Researcher: The target is a putative RNase H-like HicB family nuclease from Rikenellaceae, possibly a single domain of it. The site spans strands, adjoining loops and a helical face.

Target sequence: MKDLTFKIVVKQIEEGLFMAVAPSLEDCYVEASTEKEAIEQIQEMIGNTIREMVVNNEKIVDDSKAAIYNLTIEFGDTPSA

Starting antibody Fv: VH: QVQLKESGPGLVAPSQSLSITCTVSGLSETYPSDNWVRQPPGKGLEWLGMINYLDMKSYNSTLKSRLSISKDNSKSQIFLKMNSLQTIDDARYYCVRTLPKGRKGNYWGQGTLVTVSA VL: QAVVTQESALTTSPGETVTLTCRSSTGAVTTYSHANWVQEKPDHLFTGLIGATSNRLPGVPARFSGSLIGDKAALTITGAQTEDEAIYFCALFYNQKWVFGGGTKLTVL

Computed backbone of the complex, before any changes:
């Protein structure tokens, strides 16, 4: 049995609010008060999601072959909300 | 003060779909999560699911295949759709707003009664 | 599946301190369980009391407090009043899902 690798995105929404997402897994996210806590909780959430997928005989395709790119899009002035 | 009000159909025929709208008014925190909860007659509370400020969702595992939650931020509305209703789904349905940062608040609507009639 | 357990009923008297508890079948309740407390009064009126284990919501009387006691979440009413007669539910948050307890019927005599 080989280890599985998933890429995560961690986003600071505001001071004291972080969200972590595993984009390759449906609805696999957590919200936490610190970046460290978000990373710890998303690890558990990924594990729980994978275990549920195994029980349901769902195919698991991890992120070991995924690449991440940063794209910057020039956009006109953004109005204040 | 945040206020939530549910609007639903009252009666639903067996095997049909339920649609309920929650309208939110008043001053609100940023980044809330909105939940649907039901209470069958004479029983306790059952959490159905939630949707957060980025449209990420979570559902009660036993009901997931029948549920869909969505929202329209421009109208301050949250929607519940539930398929294949049966009499076991008779309940008062509530929307509940929870606040971020450790889930530090919960604000309840008055609920709307849904009855599945034969 | 997680099961959240509360006392089914408790009786107290005006002026007394009473503590309601909320236990999880999956292990100790911690601050990561994000315990929330809600009060149900007739007819079907639900009012949030406590979030994030101990955060009292605006407008909730100071006699209501939330805490962790041992492995459980707790709601304490210090100086109970007759108007506090109600059903109290706790909810715990795990794996991005809420689980409600069965509710505690509090009688104030």
């Amino acid at each position: 049995m080989k280890d599985l690798t998933f890429k995560i995105v961690v986003k600071q929404i505001e001071e004291g609010l972080f969200m972590a997402v595993a984009p390759s897994l449906e609805d696999c996210y957590v919200e936490a008060s610190t970046e460290k806590e978000a990373i710890e909780q998303i690890q558990e959430m990924i594990g729980n999601t994978i275990r549920e997928m195994v029980v349901n005989n769902e195919k698991i395709v991890d992120d070991s072959k995924a690449a991440i790119y940063n794209l910057t899009i020039e956009f006109g002035d953004t109005p204040s909300a | 003060q945040v206020q939530l009000k549910e609007s639903g159909p009252g009666l639903v025929a067996p095997s049909q779909s339920l649609s309920i709208t929650c309208t939110v008014s008043g001053l609100s925190e940023t980044y809330p999560s909105d939940n649907w909860v039901r209470q069958p007659p004479g029983k306790g509370l059952e959490w159905l699911g939630m949707i957060n400020y980025l449209d990420m969702k979570s559902y009660n595992s036993t009901l997931k295949s029948r549920l869909s939650i969505s929202k329209d931020n421009s109208k301050s509305q949250i929607f519940l759709k539930m398929n294949s209703l049966q009499t076991i789904d008779d309940a008062r349905y509530y929307c509940v707003r929870t606040l971020p940062k450790g889930r530090k608040g919960n604000y309840w609507g008055q609920g709307t009664l849904v009855t599945v009639s034969a | 599946q997680a099961v959240v357990t509360q006392e089914s009923a408790l009786t107290t008297s005006p002026g007394e301190t009473v503590t309601l508890t909320c236990r999880s079948s999956t292990g100790a309740v911690t601050t990561y369980s994000h315990a929330n407390w809600v009060q149900e009064k007739p007819d079907h009126l639900f009012t949030g009391l406590i979030g994030a284990t101990s955060n009292r919501l605006p407008g909730v009387p100071a006699r209501f407090s939330g805490s962790l006691i041992g492995d459980k979440a707790a709601l304490t009413i210090t100086g109970a009043q007759t108007e506090d007669e109600a059903i109290y539910f706790c909810a715990l948050f795990y794996n991005q899902k809420w689980v409600f307890g069965g509710g505690t019927k509090l009688t104030v005599l």

Modeller: The structures are computed, so every effect on binding is a prediction too. HC and LC mark the antibody's heavy and light chains, each numbered sequentially; residues without a prefix are the target's.

Researcher: What does HC N52->F/LC Q96->M do to binding?

Modeller: Predicted binding weakens. In CDR-H2, HC F52 packs against Y29 and E31, which the asparagine only grazed. In CDR-L3, LC M96 trades Y29 for E31. Meanwhile HC Y53 loses its hydrogen bond to E31, so the new packing may come at a neighbour's expense.

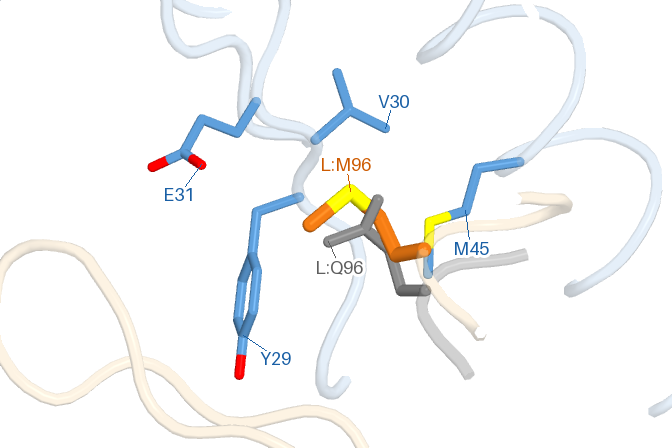
LC Q96->M beside Y29, V30, E31 and M45, with the old side chain gray, the new one orange and target residues blue. Here and below, any dashes link polar atoms that lie close in one sampled model; a bond that most other predictions lack is treated as absent in the text.

Researcher: Is binding diminished by LC N95->L?

Modeller: No, it is greatly enhanced in the prediction. The asparagine lay against N48; leucine rests on helical Q41 and E44, probably covering their nonpolar stems. LC Q96 also gains a hydrogen bond to E31. This becomes the incumbent.

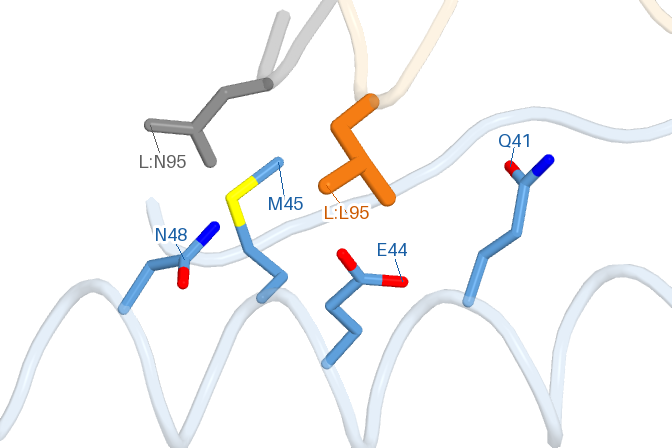
LC N95->L with Q41, E44, M45 and N48.

Researcher: Does HC S33->R improve binding?

Modeller: No, it is predicted to make it worse. This CDR-H1 serine hardly reached E31, whereas arginine forms a salt bridge. The contacts don't explain the loss, though burying a large charged group can cost more than pairing it repays.

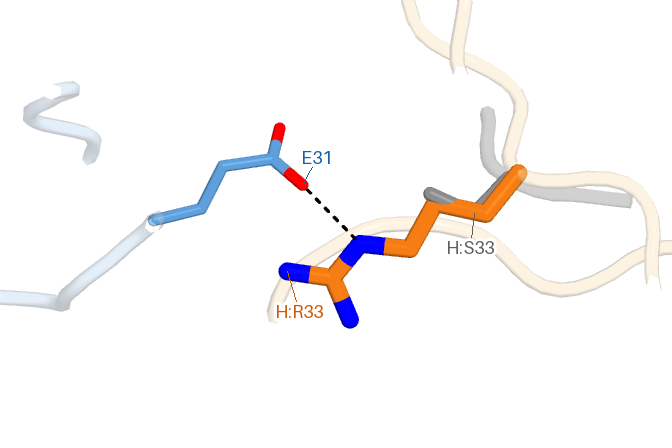
HC S33->R with E31.

Researcher: Does HC R103->W/LC H34->Y gain or lose affinity?

Modeller: It gains predicted affinity. In CDR-H3, tryptophan gives up arginine's salt bridge to E31 but spreads across L17, E31, A32 and S33. In CDR-L1, tyrosine hydrogen-bonds to the side chain and backbone of S33, which histidine only brushed. Either could be responsible, and both carry forward.

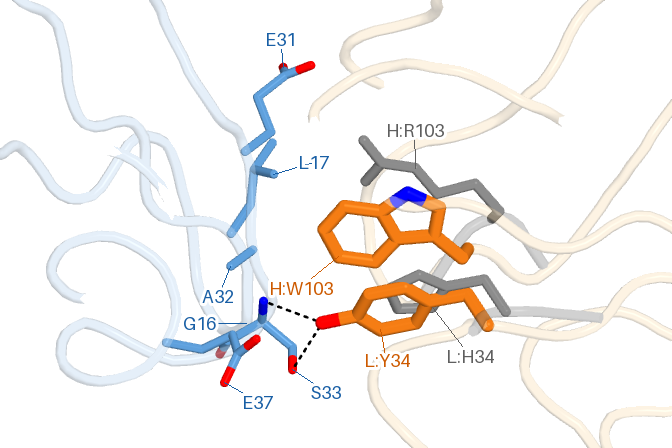
HC R103->W/LC H34->Y with L17, E31, A32, S33 and E37.

Researcher: Is complex formation favoured by HC S58->D/LC Y34->V/LC L95->I/LC Q96->R?

Modeller: It is strongly disfavoured in the model. HC D58 gains a hydrogen bond to Y29, and LC R96 leaves E31 for a salt bridge with D27. But LC V34 loses S33 and LC I95 loses E44. The new polar links apparently cannot replace what goes.

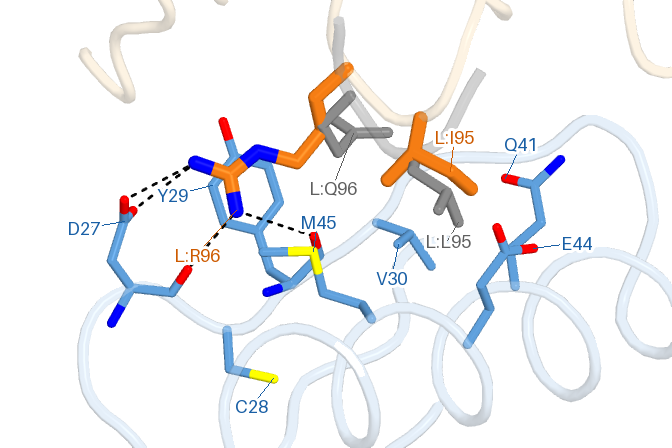
LC Q96->R/LC L95->I with D27, Y29, V30, Q41, E44 and M45.

Researcher: Would HC M56->V/LC Y34->Q be a step backward?

Modeller: Yes, predicted binding worsens sharply. Methionine in CDR-H2 reached M19, V21 and Y29; the shorter valine meets only D27 and Y29, and its neighbours also leave M19. LC Q34 loses the S33 hydrogen bonds. Both losses plausibly matter.

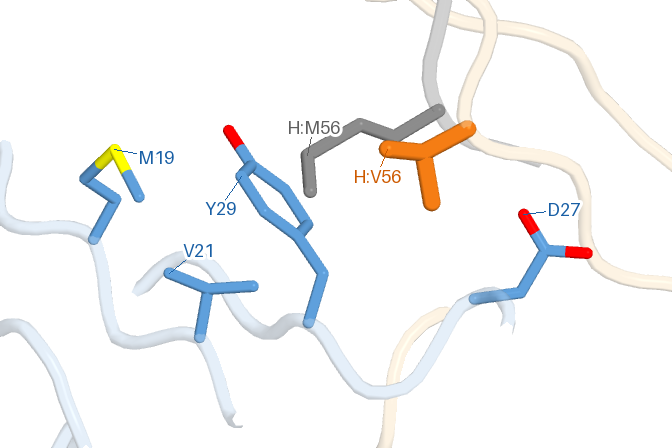
HC M56->V with M19, V21, D27 and Y29.

Researcher: What consequence does LC L95->G have?

Modeller: Binding is expected to become much weaker. With no side chain, the packing on Q41 and E44 disappears, and HC W103 and LC Y34 both loosen around S33. This lone change suggests that the leucine steadies the wider interface.

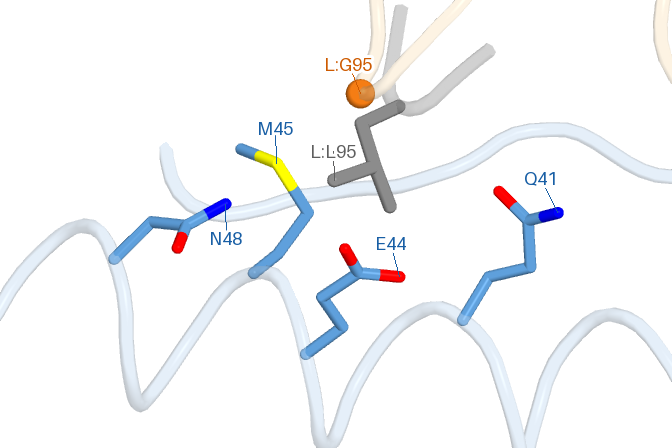
LC L95->G with Q41, E44, M45 and N48.

Researcher: Does binding suffer with HC L54->E?

Modeller: No, it is essentially undiminished in the prediction. This CDR-H2 glutamate still lies against M19 and adds a salt bridge to K11, but HC Y53 and HC M56 lose M19. These effects may cancel, and the incumbent stays.

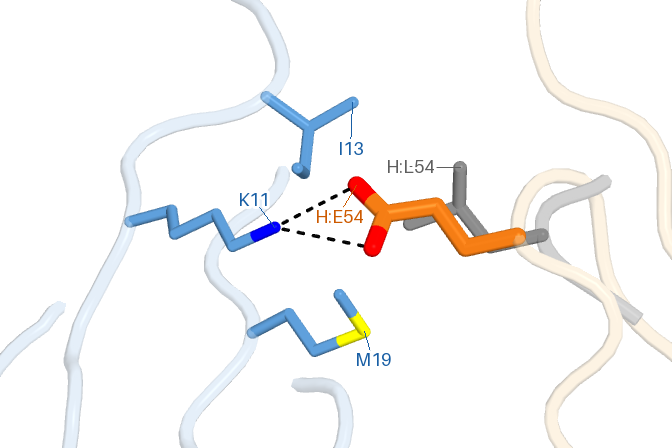
HC L54->E with K11, I13 and M19.

Researcher: Does LC Y32->L/LC Y94->F/LC L95->W/LC Q96->K help binding?

Modeller: No, the computed outcome is far worse. The original residues covered E37, Q41, E44 and the strand around E31, with hydrogen bonds to E44 and E31. The variant cannot be placed reliably, so its contacts offer no explanation.

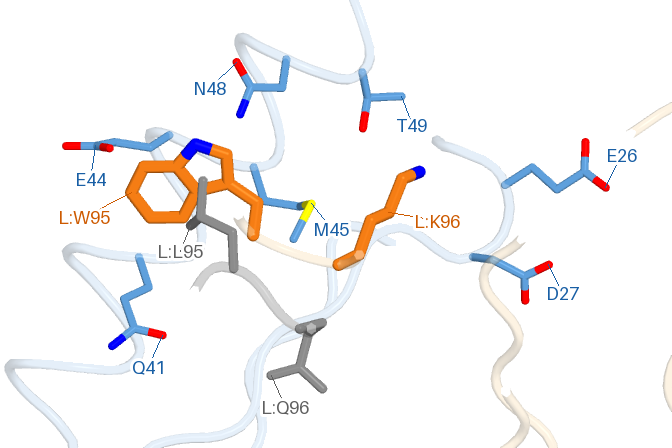
LC Q96->K/LC L95->W with D27, Q41, E44, M45 and N48.

Researcher: How does affinity fare with HC Y31->F/HC Y53->G/LC F93->Y/LC Y94->W?

Modeller: Predicted affinity drops steeply. HC F31 keeps I13 but loses E14 and L17. HC G53 gives up I13, M19 and the hydrogen bond to E31. LC W94 loses its predecessor's hydrogen bond to E44, while LC Y93 stays marginal. Three tyrosines go together, so I can't single one out.

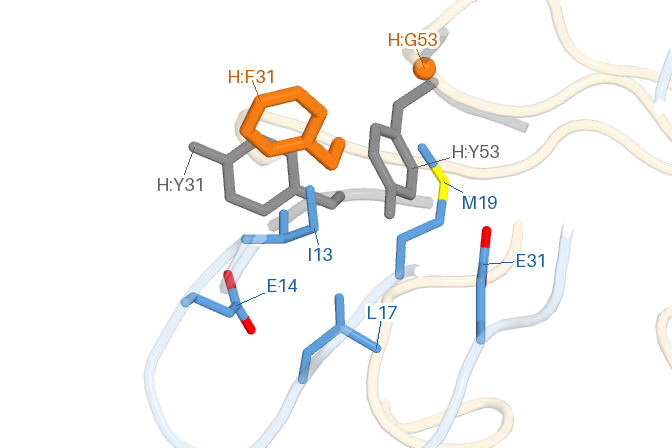
HC Y31->F/HC Y53->G with I13, E14, L17, M19 and E31.

Researcher: Is the complex favoured or disfavoured by HC Y53->I/HC L54->A/LC Y34->N/LC Y94->F?

Modeller: Heavily disfavoured, by prediction. The first three replacements are smaller and make no lasting contact, giving up packing on I13, M19 and S33. LC F94 lacks the hydroxyl that bonded to E44. Lost reach and lost hydrogen bonds probably both contribute.

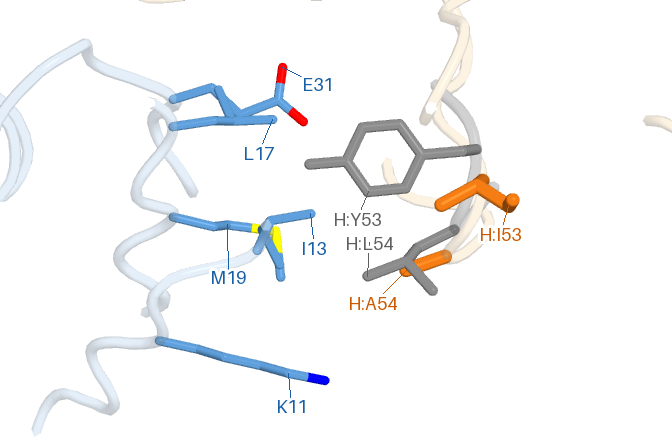
HC Y53->I/HC L54->A with I13, L17, M19 and E31.

Researcher: Would HC E29->D/HC L54->E/HC M56->L/HC K101->A set the binder back?

Modeller: No, it is a predicted step forward, and the new incumbent. HC E54 pairs with K11, and HC L56 keeps M19 and Y29 while dropping V21. In CDR-H3, HC A101 adds L17 to lysine's E14 contact. HC K57 gains a salt bridge to D27, while HC D29, like its predecessor, makes no stable contact. HC L54->E alone was neutral, so the gain probably needs at least one of the other changes.

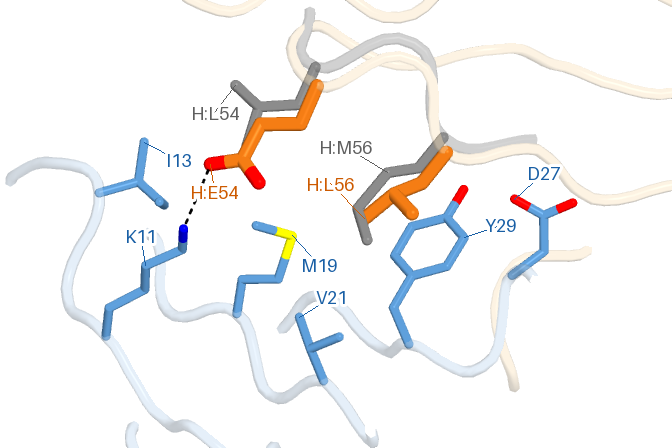
HC M56->L/HC L54->E with K11, M19, V21, D27 and Y29.

Researcher: What follows from HC Y31->G/HC N52->R/HC W103->N/LC L95->F?

Modeller: Modelled binding becomes far weaker. The changes remove rings that covered I13 and L17, replace a hydrogen-bond partner of E31 and enlarge the residue on the helix. No trustworthy arrangement emerges, so the cause stays uncertain.

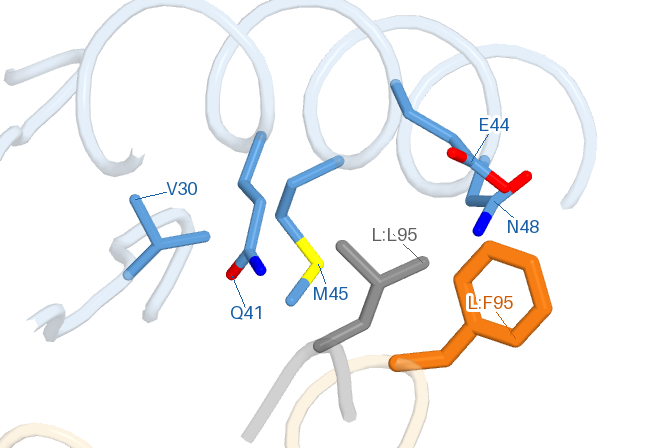
LC L95->F, laid onto the earlier design's pose, with Q41, E44, M45 and N48.

Researcher: Is binding reduced in HC Y53->F/LC L95->K?

Modeller: Yes, greatly, in the prediction. HC F53 keeps I13 and M19 but loses L17 and E31, hydrogen bond included. LC K95 swaps packing on Q41 and E44 for a salt bridge to E44. Charge pairing may be a poor substitute there, although the changes aren't separated.

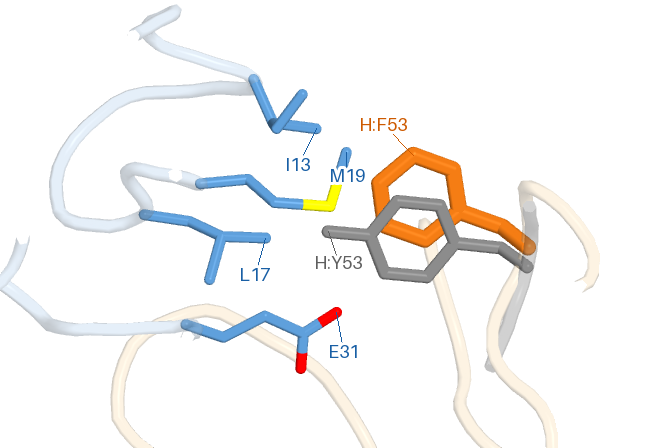
HC Y53->F with I13, L17, M19 and E31.

Researcher: Does HC P100->G improve binding?

Modeller: No, it is computed to be roughly neutral. This CDR-H3 proline sat against L17 and E31; glycine just skims L17, and HC W103 loses A32 and S33. Those contacts seem dispensable here, but the incumbent keeps its proline.

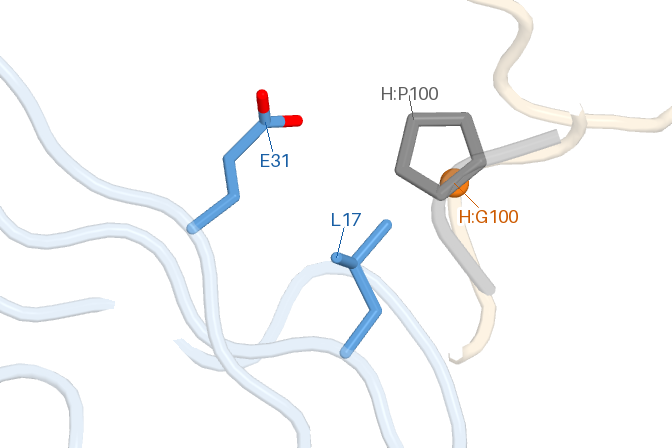
HC P100->G with L17 and E31.

Researcher: Does HC Y53->W gain or lose affinity?

Modeller: Neither; predicted affinity is about conserved, and tyrosine stays. Tryptophan covers the same I13, L17, M19 and E31 without the hydrogen bond. That suggests broad aromatic coverage can do without this particular bond.

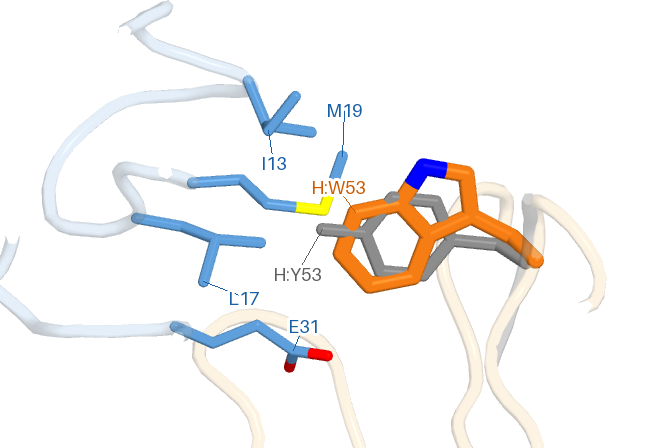
HC Y53->W with I13, L17, M19 and E31.

Researcher: Is complex formation favoured by HC N52->F/HC P100->L/HC A101->I/LC Q96->N?

Modeller: The model strongly disfavours it. HC F52 replaces a hydrogen bond to E31 with packing, and HC Y53 again loses E31, as in the first round. HC L100 shifts to E14 while HC I101 takes over L17 and E31. The shorter LC N96 keeps backbone bonds but loses M45 and its bond to the E31 side chain. Crowding around E31 is one possible cause.

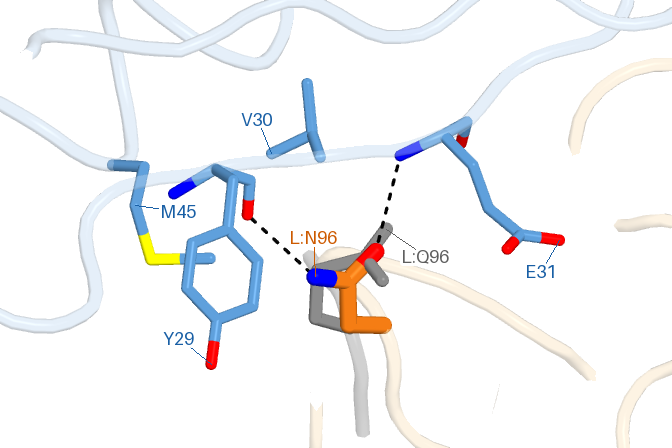
LC Q96->N with Y29, V30, E31 and M45.

Researcher: Which design comes out best overall?

Modeller: The one carrying HC E29->D/HC L54->E/HC M56->L/HC K101->A/HC R103->W/LC H34->Y/LC N95->L. It is predicted to bind far better than the start, with a confidently modelled interface.

Final sequence: VH: QVQLKESGPGLVAPSQSLSITCTVSGLSDTYPSDNWVRQPPGKGLEWLGMINYEDLKSYNSTLKSRLSISKDNSKSQIFLKMNSLQTIDDARYYCVRTLPAGWKGNYWGQGTLVTVSA VL: QAVVTQESALTTSPGETVTLTCRSSTGAVTTYSYANWVQEKPDHLFTGLIGATSNRLPGVPARFSGSLIGDKAALTITGAQTEDEAIYFCALFYLQKWVFGGGTKLTVL

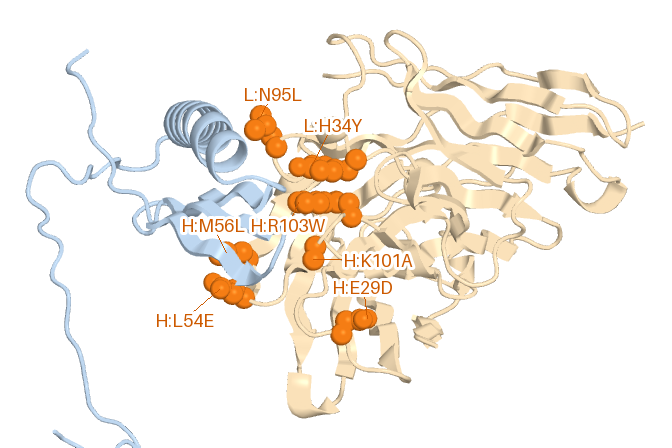
The whole final complex, target pale blue and binder pale orange, with side chains that differ from the start as orange spheres.

Researcher: So what does this target want from a binder?

Modeller: The predictions favour broad packing with well-placed hydrogen bonds. The clearest preference is leucine at LC 95, against Q41 and E44. Across the strands, they favour tyrosine or tryptophan at HC 53, and leucine or methionine at HC 56, over M19. Tryptophan at HC 103 and tyrosine at LC 34 are favoured as a pair around S33.

On evidence from combined changes only, keep HC Y31 on I13, LC Y94 bonded to E44, and HC N52 and LC Q96 bonded to E31. HC 54 tolerates glutamate and HC 100 glycine.

Avoid stripping the large contacting side chains, and be wary of bulk at HC 52. Although the site is acidic, new arginines and lysines appear only in variants predicted to bind worse, even when they form salt bridges.